Molecular recognition of a Nonlabens acetyltransferase by a nanobody

A largely helical, polar protein surface poses a problem of desolvation. Its amides and charged groups are already well served by water, so a binder must replace the hydrogen bonds it displaces while covering what nonpolar surface it can find. Here that surface belongs to an acetyltransferase from Nonlabens, possibly a single domain of it, and the binder is a nanobody of 125 residues.

Target sequence: MKRKDLEQQYKELGNQLPMQYPDLNFKNHCYWRIALDQAVGDQWNRHISSPAYKNLSDQQLEDVVSHLKSYQQDEKLLDQHNRDSLKWRGKL

Starting nanobody: DVQLVESGGGLVQPGGSLRLSCAASGRDPSLKVTGWFRQAPGKEREFVVAISTKGNTNDAVSLEGRFTISRDNAKNTVYLQINSLRPEDTAVYYCASARRITFVGGKGLESGGYWGQGTLVTVSS

Predicted starting complex, target first:
Amino acid sequence: MKRKDLEQQYKELGNQLPMQYPDLNFKNHCYWRIALDQAVGDQWNRHISSPAYKNLSDQQLEDVVSHLKSYQQDEKLLDQHNRDSLKWRGKL
Amino acid sequence: DVQLVESGGGLVQPGGSLRLSCAASGRDPSLKVTGWFRQAPGKEREFVVAISTKGNTNDAVSLEGRFTISRDNAKNTVYLQINSLRPEDTAVYYCASARRITFVGGKGLESGGYWGQGTLVTVSS
């Protein structure tokens, strides 16, 4: 899959998820944070320059898009990954 | 009990702009998202943009930012501003107010909601 197509899906998915889970009160950037942190295994900002979608490796971007797609089908996974993100950030 | 009434459609030239309105009567606190959808002749209805009651917005990426959604809570009305109109934007535009919108294969699907009757936008070629 071309890099440009993955970047497009990254943007689409982050913007779609708030409409699917409005009661969570998460904005698009919350979903990007959750998926990015999971793909890196840590607070992503420590490893990747902003904006993340331009500075990830191709494999990392594939992993992020895969995570975002899974959140559309699995709210329990989303919750687990959000907990991981908060833990890595010292907020749990 | 909620009714949605769309307005603002019409005939426009390519490159022009339109502002569509979706006026809601009644209240249903379970409704968390209002979205615009459109259906061109011979095509399936497709998601255009949405806004949540918390102010989050989402537009279809293929629309290249030409569509902007906003809400006026005092008038209980959601607006769709369409800029740089193209002939492929010709469609009946529907608003829907729903508990949520889910996305399957890129298609937005409303859940537990109400639909307006639609307003026709025609962009001359």

Every structure and outcome here is computed, and no assay stands behind any of them. Residues are numbered sequentially along each chain, not by an antibody scheme. The site runs along a helical stretch of the target, including Glu12, Gln16, Met19 and Pro22, into a loop at Asn25 to Lys27. In each round a script edits the nanobody, and the result is compared with the reference, the best design so far.

Round 1. The binder receives glutamine in place of Asn58 (CDR2) and asparagine in place of Thr102 (CDR3). Asn58 lies against target Asn15, Gln16 and Met19, and Thr102 against target Gln20. With these edits, predicted association deteriorates, and the starting design remains the reference. No reliable pose emerges, so contacts cannot explain the loss.

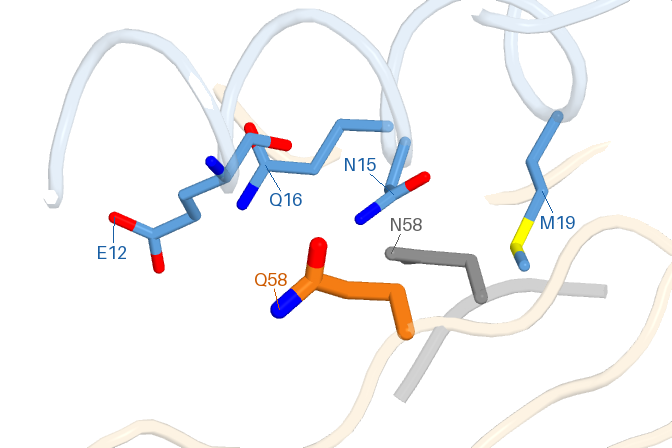
Glutamine in place of Asn58 near target Glu12, Asn15, Gln16 and Met19, with the old side chain gray, the new one orange and target residues blue. Throughout, dashed lines are the polar contacts of just the one model drawn; the text counts only contacts that most of the models share.

Round 2. In CDR3, lysine goes in place of Arg99, which grazes target Pro22, and valine in place of Thr102, which rests on target Gln20. Following these edits, predicted binding is enhanced, and both are carried forward. The new residues touch the same partners lightly, while binder Ile101 settles onto target Met19 and loses its backbone hydrogen bond to Gln20. Valine keeps threonine's branched shape without a hydroxyl to desolvate, which may help, but the edits are not tested separately.

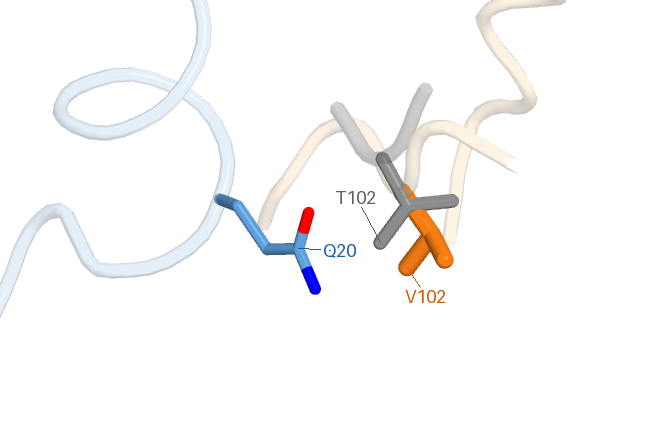
Valine in place of Thr102 beside target Gln20.

Round 3. CDR2 takes threonine in place of Ser52, asparagine in place of Lys54 and glycine in place of Thr57. The old residues respectively contact target Met19, lie against Asn25, and brush Asn15 and Met19. Once these edits are introduced, the modelled interaction strengthens, and this design becomes the reference. Asn54 hydrogen-bonds to target Asn25, Thr52 skims Pro18, Met19 and Pro22, and Gly57 makes no lasting contact. Binder Phe103 gains a backbone hydrogen bond to target Gln20, though Asn58 leaves Met19. Amide pairing at position 54 is one plausible contributor.

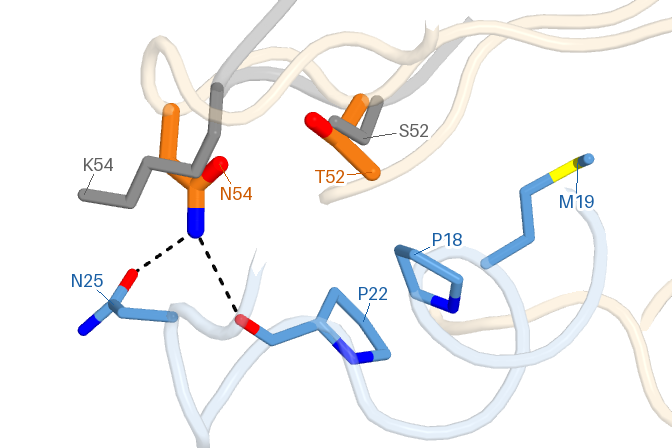
Asparagine in place of Lys54 and threonine in place of Ser52, with target Pro18, Met19, Pro22 and Asn25.

Round 4. The edits are tryptophan in place of Asn54, serine in place of Ile101 and asparagine in place of Val102. Asn54 bonds to target Asn25, Ile101 holds Met19 by both backbone bonding and packing, and Val102 grazes Gln20. With these edits, predicted association deteriorates sharply, and the reference stands. The complex cannot be placed with confidence. Losing an amide partner and nonpolar CDR3 surface together may be too costly.

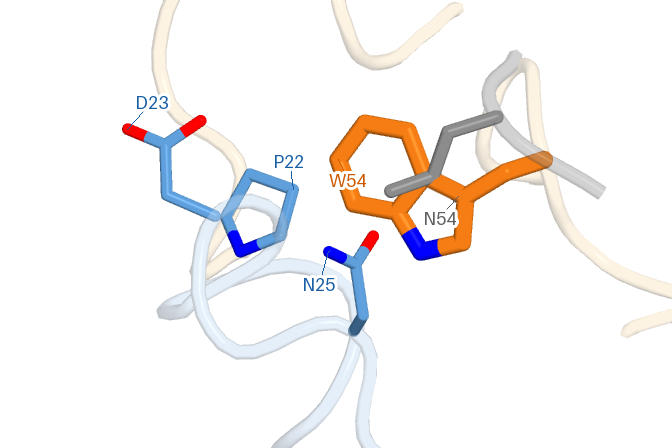
Tryptophan in place of Asn54, overlaid on the reference pose, with target Pro22, Asp23 and Asn25.

Round 5. Proline goes in place of Lys32 (CDR1), which rests on target Pro22, and phenylalanine in place of Ile101, which engages target Met19. Following these edits, predicted binding is essentially unaltered, and neither is kept. Both new residues preserve those contacts, including the backbone bond to Met19. Elsewhere, new contacts from binder Phe47 and Val61 may offset backbone bonds lost by Phe103. Position 101 appears to accept another large hydrophobic side chain.

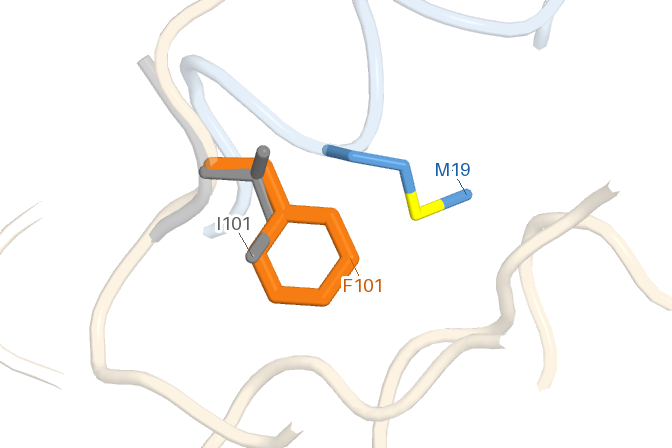
Phenylalanine in place of Ile101 beside target Met19.

Round 6. The single edit is serine in place of Asn56 (CDR2), which hydrogen-bonds to target Asn25 and lies against Lys27. Once it is introduced, the computed interaction persists about unaltered, and the reference stays. Ser56 has no persistent partner, suggesting that the asparagine's contacts bring little net gain over solvation here.

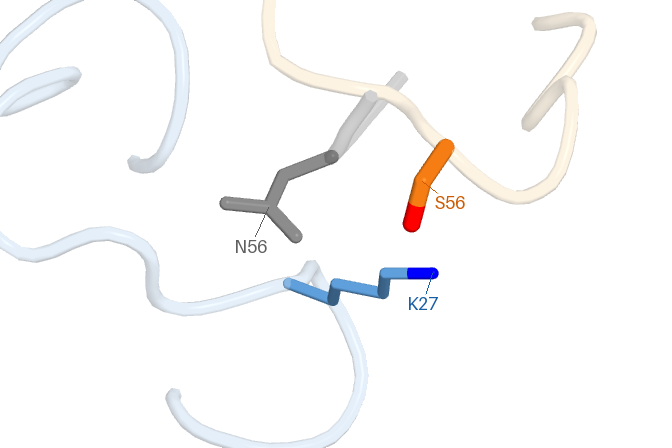
Serine in place of Asn56 near target Lys27, with the old binder overlaid on the new pose.

Round 7. The binder takes histidine in place of Asn56, leucine in place of Lys99 and asparagine in place of Val102. The old residues meet target Asn25 and Lys27, graze Pro22, and graze Gln20, respectively. With these edits, predicted association deteriorates greatly, and all are discarded. His56 keeps only Lys27, Leu99 still brushes Pro22, and Asn102 disengages. Binder Phe103 loses backbone bonds to target Gln20 and Gln73 as Val104 moves against Gln72 and Gln73. A shifted CDR3 may be responsible; Asn102 recurs in unfavorable designs, though never alone.

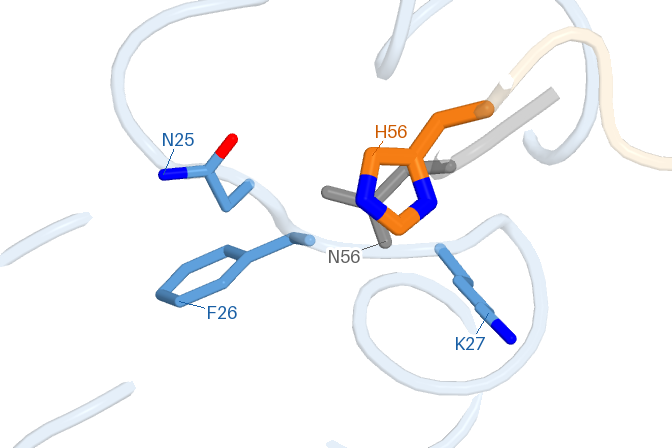
Histidine in place of Asn56 with target Asn25, Phe26 and Lys27.

Round 8. Proline goes in place of Ile101, which packs against target Met19 and bonds to it backbone to backbone. Following this edit, predicted binding is greatly reduced, and isoleucine stays. No dependable pose is found. Proline lacks a backbone NH and restricts the loop's conformation, so it probably breaks the pairing that phenylalanine preserves.

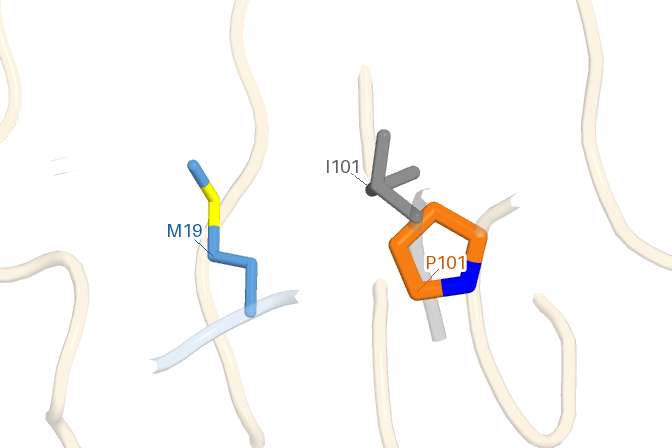
Proline in place of Ile101 beside target Met19.

Round 9. The edits are leucine in place of Asn58, lysine in place of Arg100 and tyrosine in place of Phe103. Asn58 now lacks a steady partner, and Arg100 lies on target Gln20 and Pro22, bonding to the Gln20 backbone. Phe103 contacts target Gln16, Met19 and Gln72, with backbone bonds to Gln20 and Gln73. Once these edits are introduced, the modelled interaction weakens severely, and the reference stands. Leu58 reaches target Asn15 and Met19, Lys100 keeps the packing without the bond, and Tyr103 retains only Gln16. Its added hydroxyl may displace the ring from Met19.

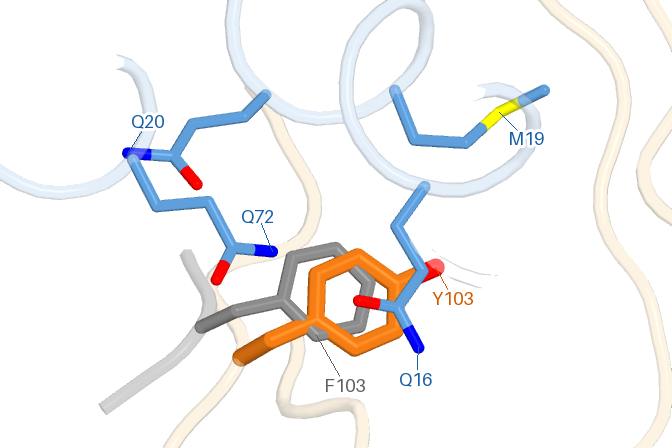
Tyrosine in place of Phe103 with target Gln16, Met19, Gln20 and Gln72.

Round 10. Serine goes in place of Ala50 (CDR2), which sits against target Met19, and alanine in place of Val102, which skims target Gln20. With these edits, predicted association deteriorates sharply, and neither is retained. Ala102 still skims Gln20, but Ser50 only brushes Met19. Binder Ile101 stops packing on that methionine, although Asn58 reaches it, and Phe103 loses its backbone bonds. A hydroxyl beside the methionine and a less supported CDR3 could each contribute.

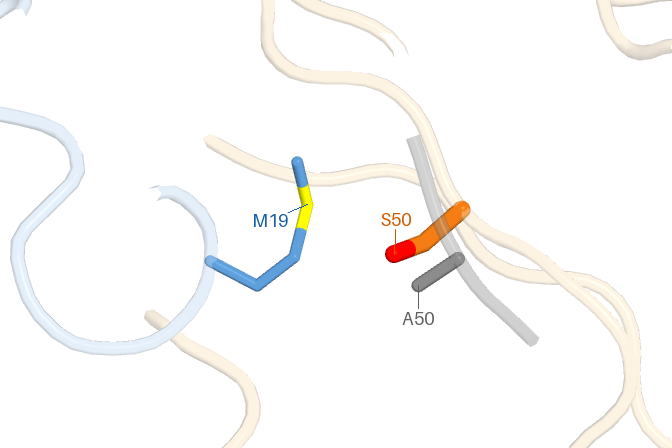
Serine in place of Ala50 beside target Met19.

Round 11. The binder receives tyrosine in place of Asn56, aspartate in place of Ile101 and tyrosine in place of Phe103. Asn56 faces target Asn25 and Lys27, while the other two both contact Met19. Following these edits, predicted binding is greatly reduced, and the reference is unchanged. No trustworthy pose results. A carboxylate against methionine would be costly to desolvate, but it is only one suspect.

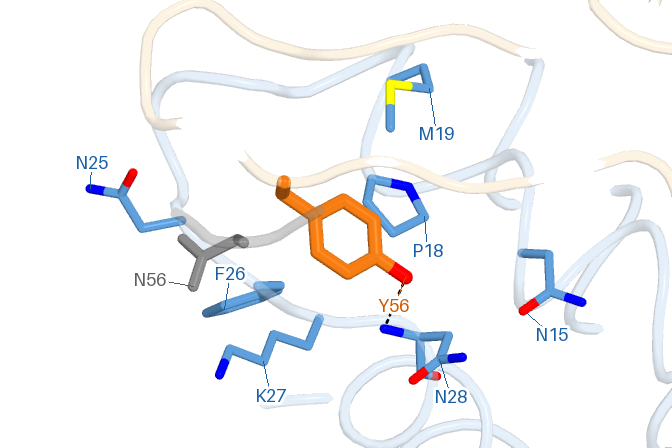
Tyrosine in place of Asn56 amid target Pro18, Met19, Asn25, Phe26 and Lys27.

Round 12. Aspartate goes in place of Asn56, the partner of target Asn25 and Lys27, and tyrosine in place of Phe103, which spans target Gln16, Met19 and Gln72. Once these edits are introduced, the computed interaction weakens, and both are dropped. Asp56 finds no stable contact, and Tyr103 again keeps only Gln16. Binder Asp59 forms a salt bridge with target Lys27, but Asn54 loses its bond to Asn25. The repeated withdrawal from Met19 suggests that tyrosine fits poorly at position 103.

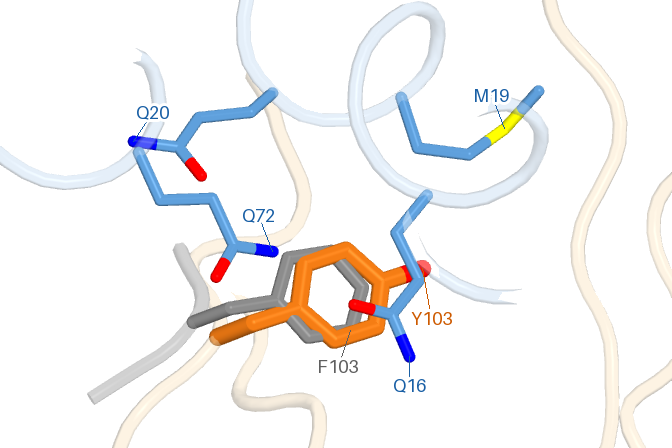
Tyrosine in place of Phe103 among target Gln16, Met19, Gln20 and Gln72.

Round 13. The edits are lysine in place of Ala50, which touches target Met19, and aspartate in place of Asn56, which meets target Asn25 and Lys27. With these edits, predicted association deteriorates severely, and the reference stands. The pose is uncertain. A long, charged side chain may not fit where a methyl group meets the methionine, although the aspartate could share the blame.

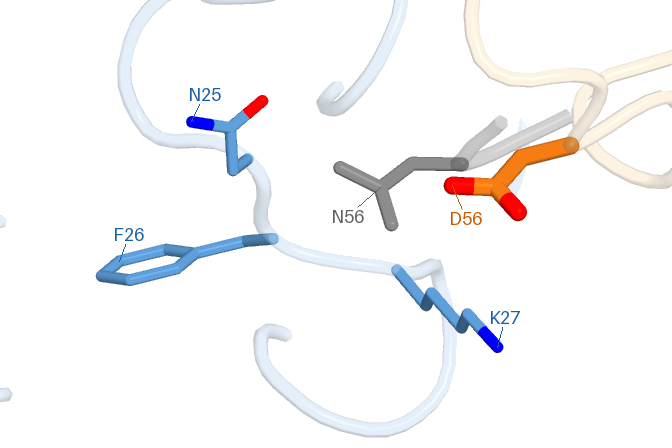
Aspartate in place of Asn56, overlaid on the reference pose, with target Asn25, Phe26 and Lys27.

Round 14. Glycine goes in place of Thr52, which lightly touches target Pro18, Met19 and Pro22. Following this edit, predicted binding is reduced, and threonine stays. Gly52 keeps only a faint contact with Met19. Even light coverage of this nonpolar patch seems useful, and glycine may also loosen CDR2.

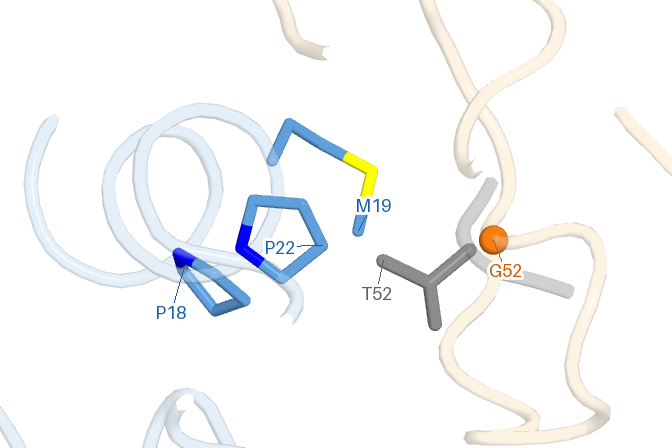
Glycine in place of Thr52 with target Pro18, Met19 and Pro22.

Round 15. CDR2 takes threonine in place of Gly57 and tyrosine in place of Asn58, neither of which has a steady target partner. Once these edits are introduced, the modelled interaction strengthens, giving a new reference. Tyr58 lies across target Glu12, Asn15, Gln16 and Met19 and hydrogen-bonds to Gln16, while the restored Thr57 brushes Asn15 and Met19. Binder Asn54 trades its bond to target Asn25 for a backbone bond to Lys27, and CDR3 gives up some contact with Met19 and Gln20. A broad ring with a polar tip plausibly suits this helix face, though Thr57 may contribute.

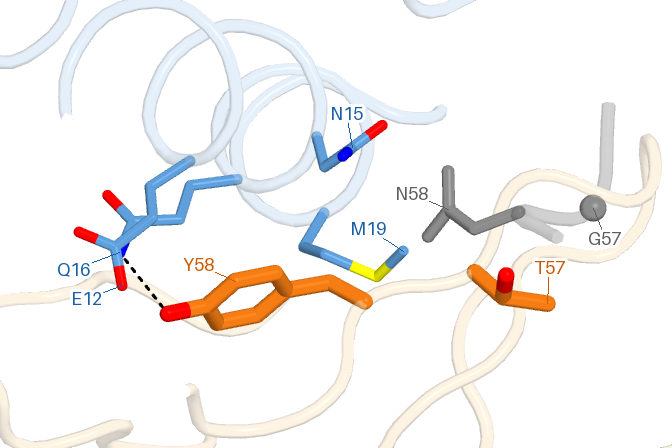
Tyrosine in place of Asn58 and threonine in place of Gly57 near target Glu12, Asn15, Gln16 and Met19, with the old binder overlaid on the new pose.

Round 16. Serine again goes in place of Asn56, which now contacts target Pro18 and Lys27 and bonds to the Phe26 backbone. With this edit, predicted association improves, and serine joins the reference. Ser56 touches only Pro18, and binder Asn54 regains its bond to target Asn25. The edit is neutral in round 6, so the smaller side chain probably helps by making room in the rearranged CDR2.

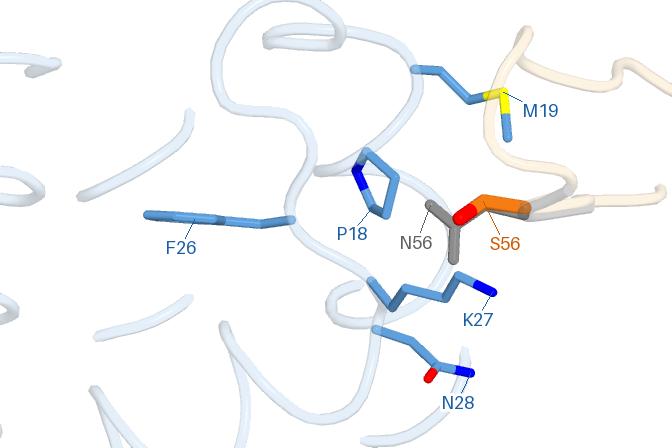
Serine in place of Asn56 with target Pro18, Met19, Phe26 and Lys27.

Round 17. Lysine goes in place of Arg100, which rests on target Gln20 and Pro22 and bonds to the Gln20 backbone. Following this edit, predicted binding is about unaltered, and arginine is retained. Lys100 keeps the packing and loses the bond, suggesting that the bond is dispensable and that this edit is not the main liability in round 9.

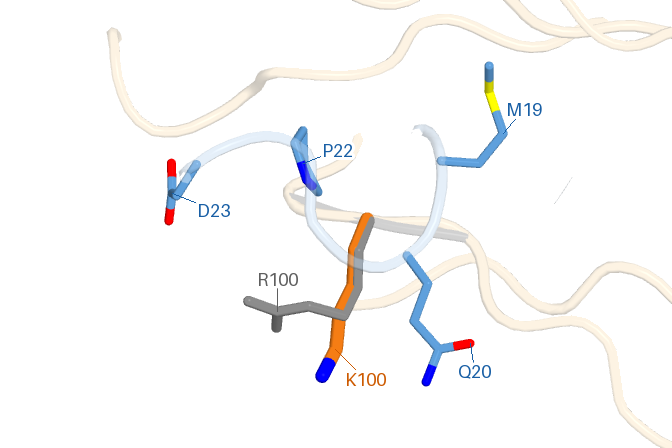
Lysine in place of Arg100 with target Met19, Gln20, Pro22 and Asp23.

Round 18. The edits are isoleucine in place of Lys32 and glutamine in place of Phe103. Lys32 touches target Pro22 and now forms a salt bridge with Asp23, while Phe103 covers Gln16 and Met19. Once these edits are introduced, the computed interaction weakens drastically, and the reference stands. No credible pose is obtained. Since an earlier design tolerates proline at position 32, the lost ring is the likelier cause.

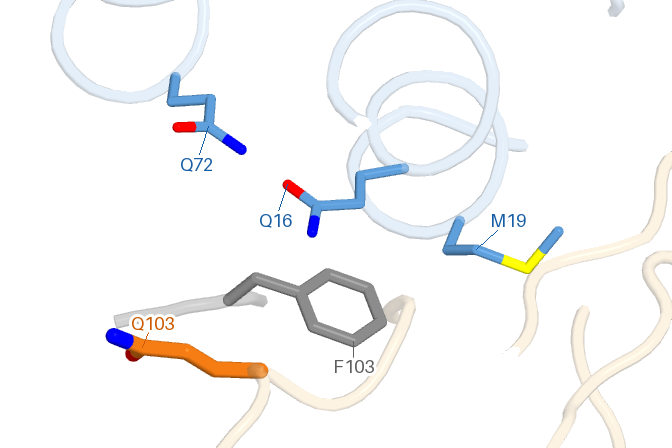
Glutamine in place of Phe103, overlaid on the reference pose, with target Gln16, Met19 and Gln72.

Round 19. Tryptophan goes in place of Tyr58, which spans target Glu12, Asn15, Gln16 and Met19, and aspartate in place of Phe103, which covers Gln16 and Met19. With these edits, predicted association deteriorates sharply, and neither is kept. Trp58 retains the packing and hydrogen-bonds to target Glu12 instead of Gln16. Asp103 makes no lasting contact, and binder Ile101 loses its backbone bond to target Gln20. The aspartate appears the more damaging edit, though neither is isolated.

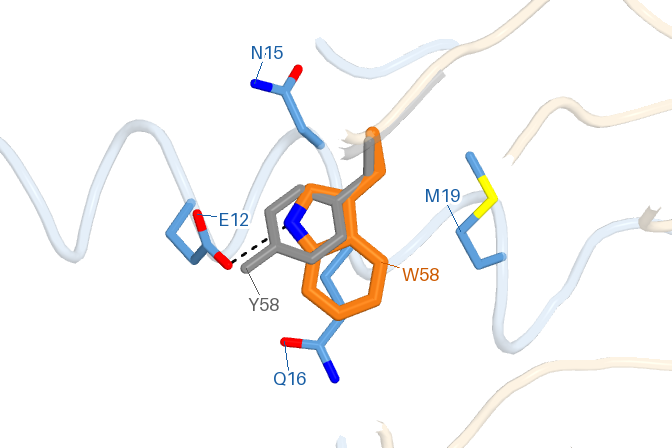
Tryptophan in place of Tyr58 with target Glu12, Asn15, Gln16 and Met19.

The best design overall comes from round 16. It differs from the start at Thr52, Asn54, Ser56, Tyr58, Lys99 and Val102, and is predicted to bind far better, with a confidently modelled interface.

Final nanobody: DVQLVESGGGLVQPGGSLRLSCAASGRDPSLKVTGWFRQAPGKEREFVVAITTNGSTYDAVSLEGRFTISRDNAKNTVYLQINSLRPEDTAVYYCASAKRIVFVGGKGLESGGYWGQGTLVTVSS

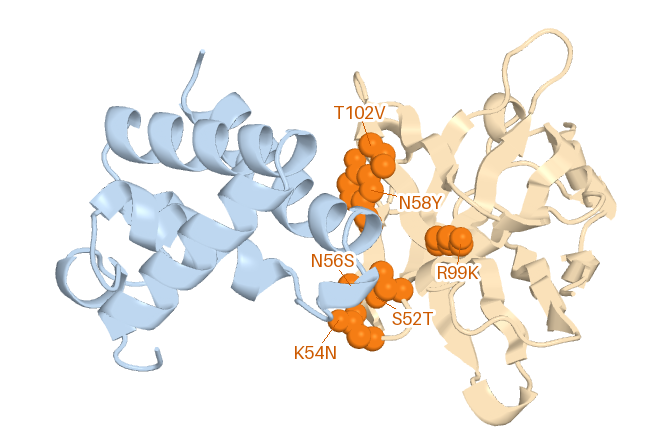
The whole final complex, with the target pale blue, the binder pale orange and side chains that differ from the start as orange spheres.

The predictions favor a binder that surrounds target Met19 with largely nonpolar surface, supplied here by Val33, Thr52, Tyr58 and Phe103. Binder position 101 pairs its backbone with target Met19 and Gln20, and accepts isoleucine or phenylalanine. Position 103 appears to need phenylalanine, since every design with a more polar residue there fares worse, although always alongside other edits.

Around this core, the predictions favor tyrosine at binder position 58 along the target helix, asparagine at 54 facing target Asn25, a small serine at 56 beside Pro18, and valine at 102 against Gln20. Arginine or lysine serves at position 100, and the salt bridge from Lys32 to target Asp23 is not shown to be essential. The clearest edits to avoid, each tested alone, are proline at 101 and glycine at 52. On evidence from combined edits, the predictions also disfavor polar or charged residues at 50 and 101, asparagine at 102, and bulky or acidic residues at 56.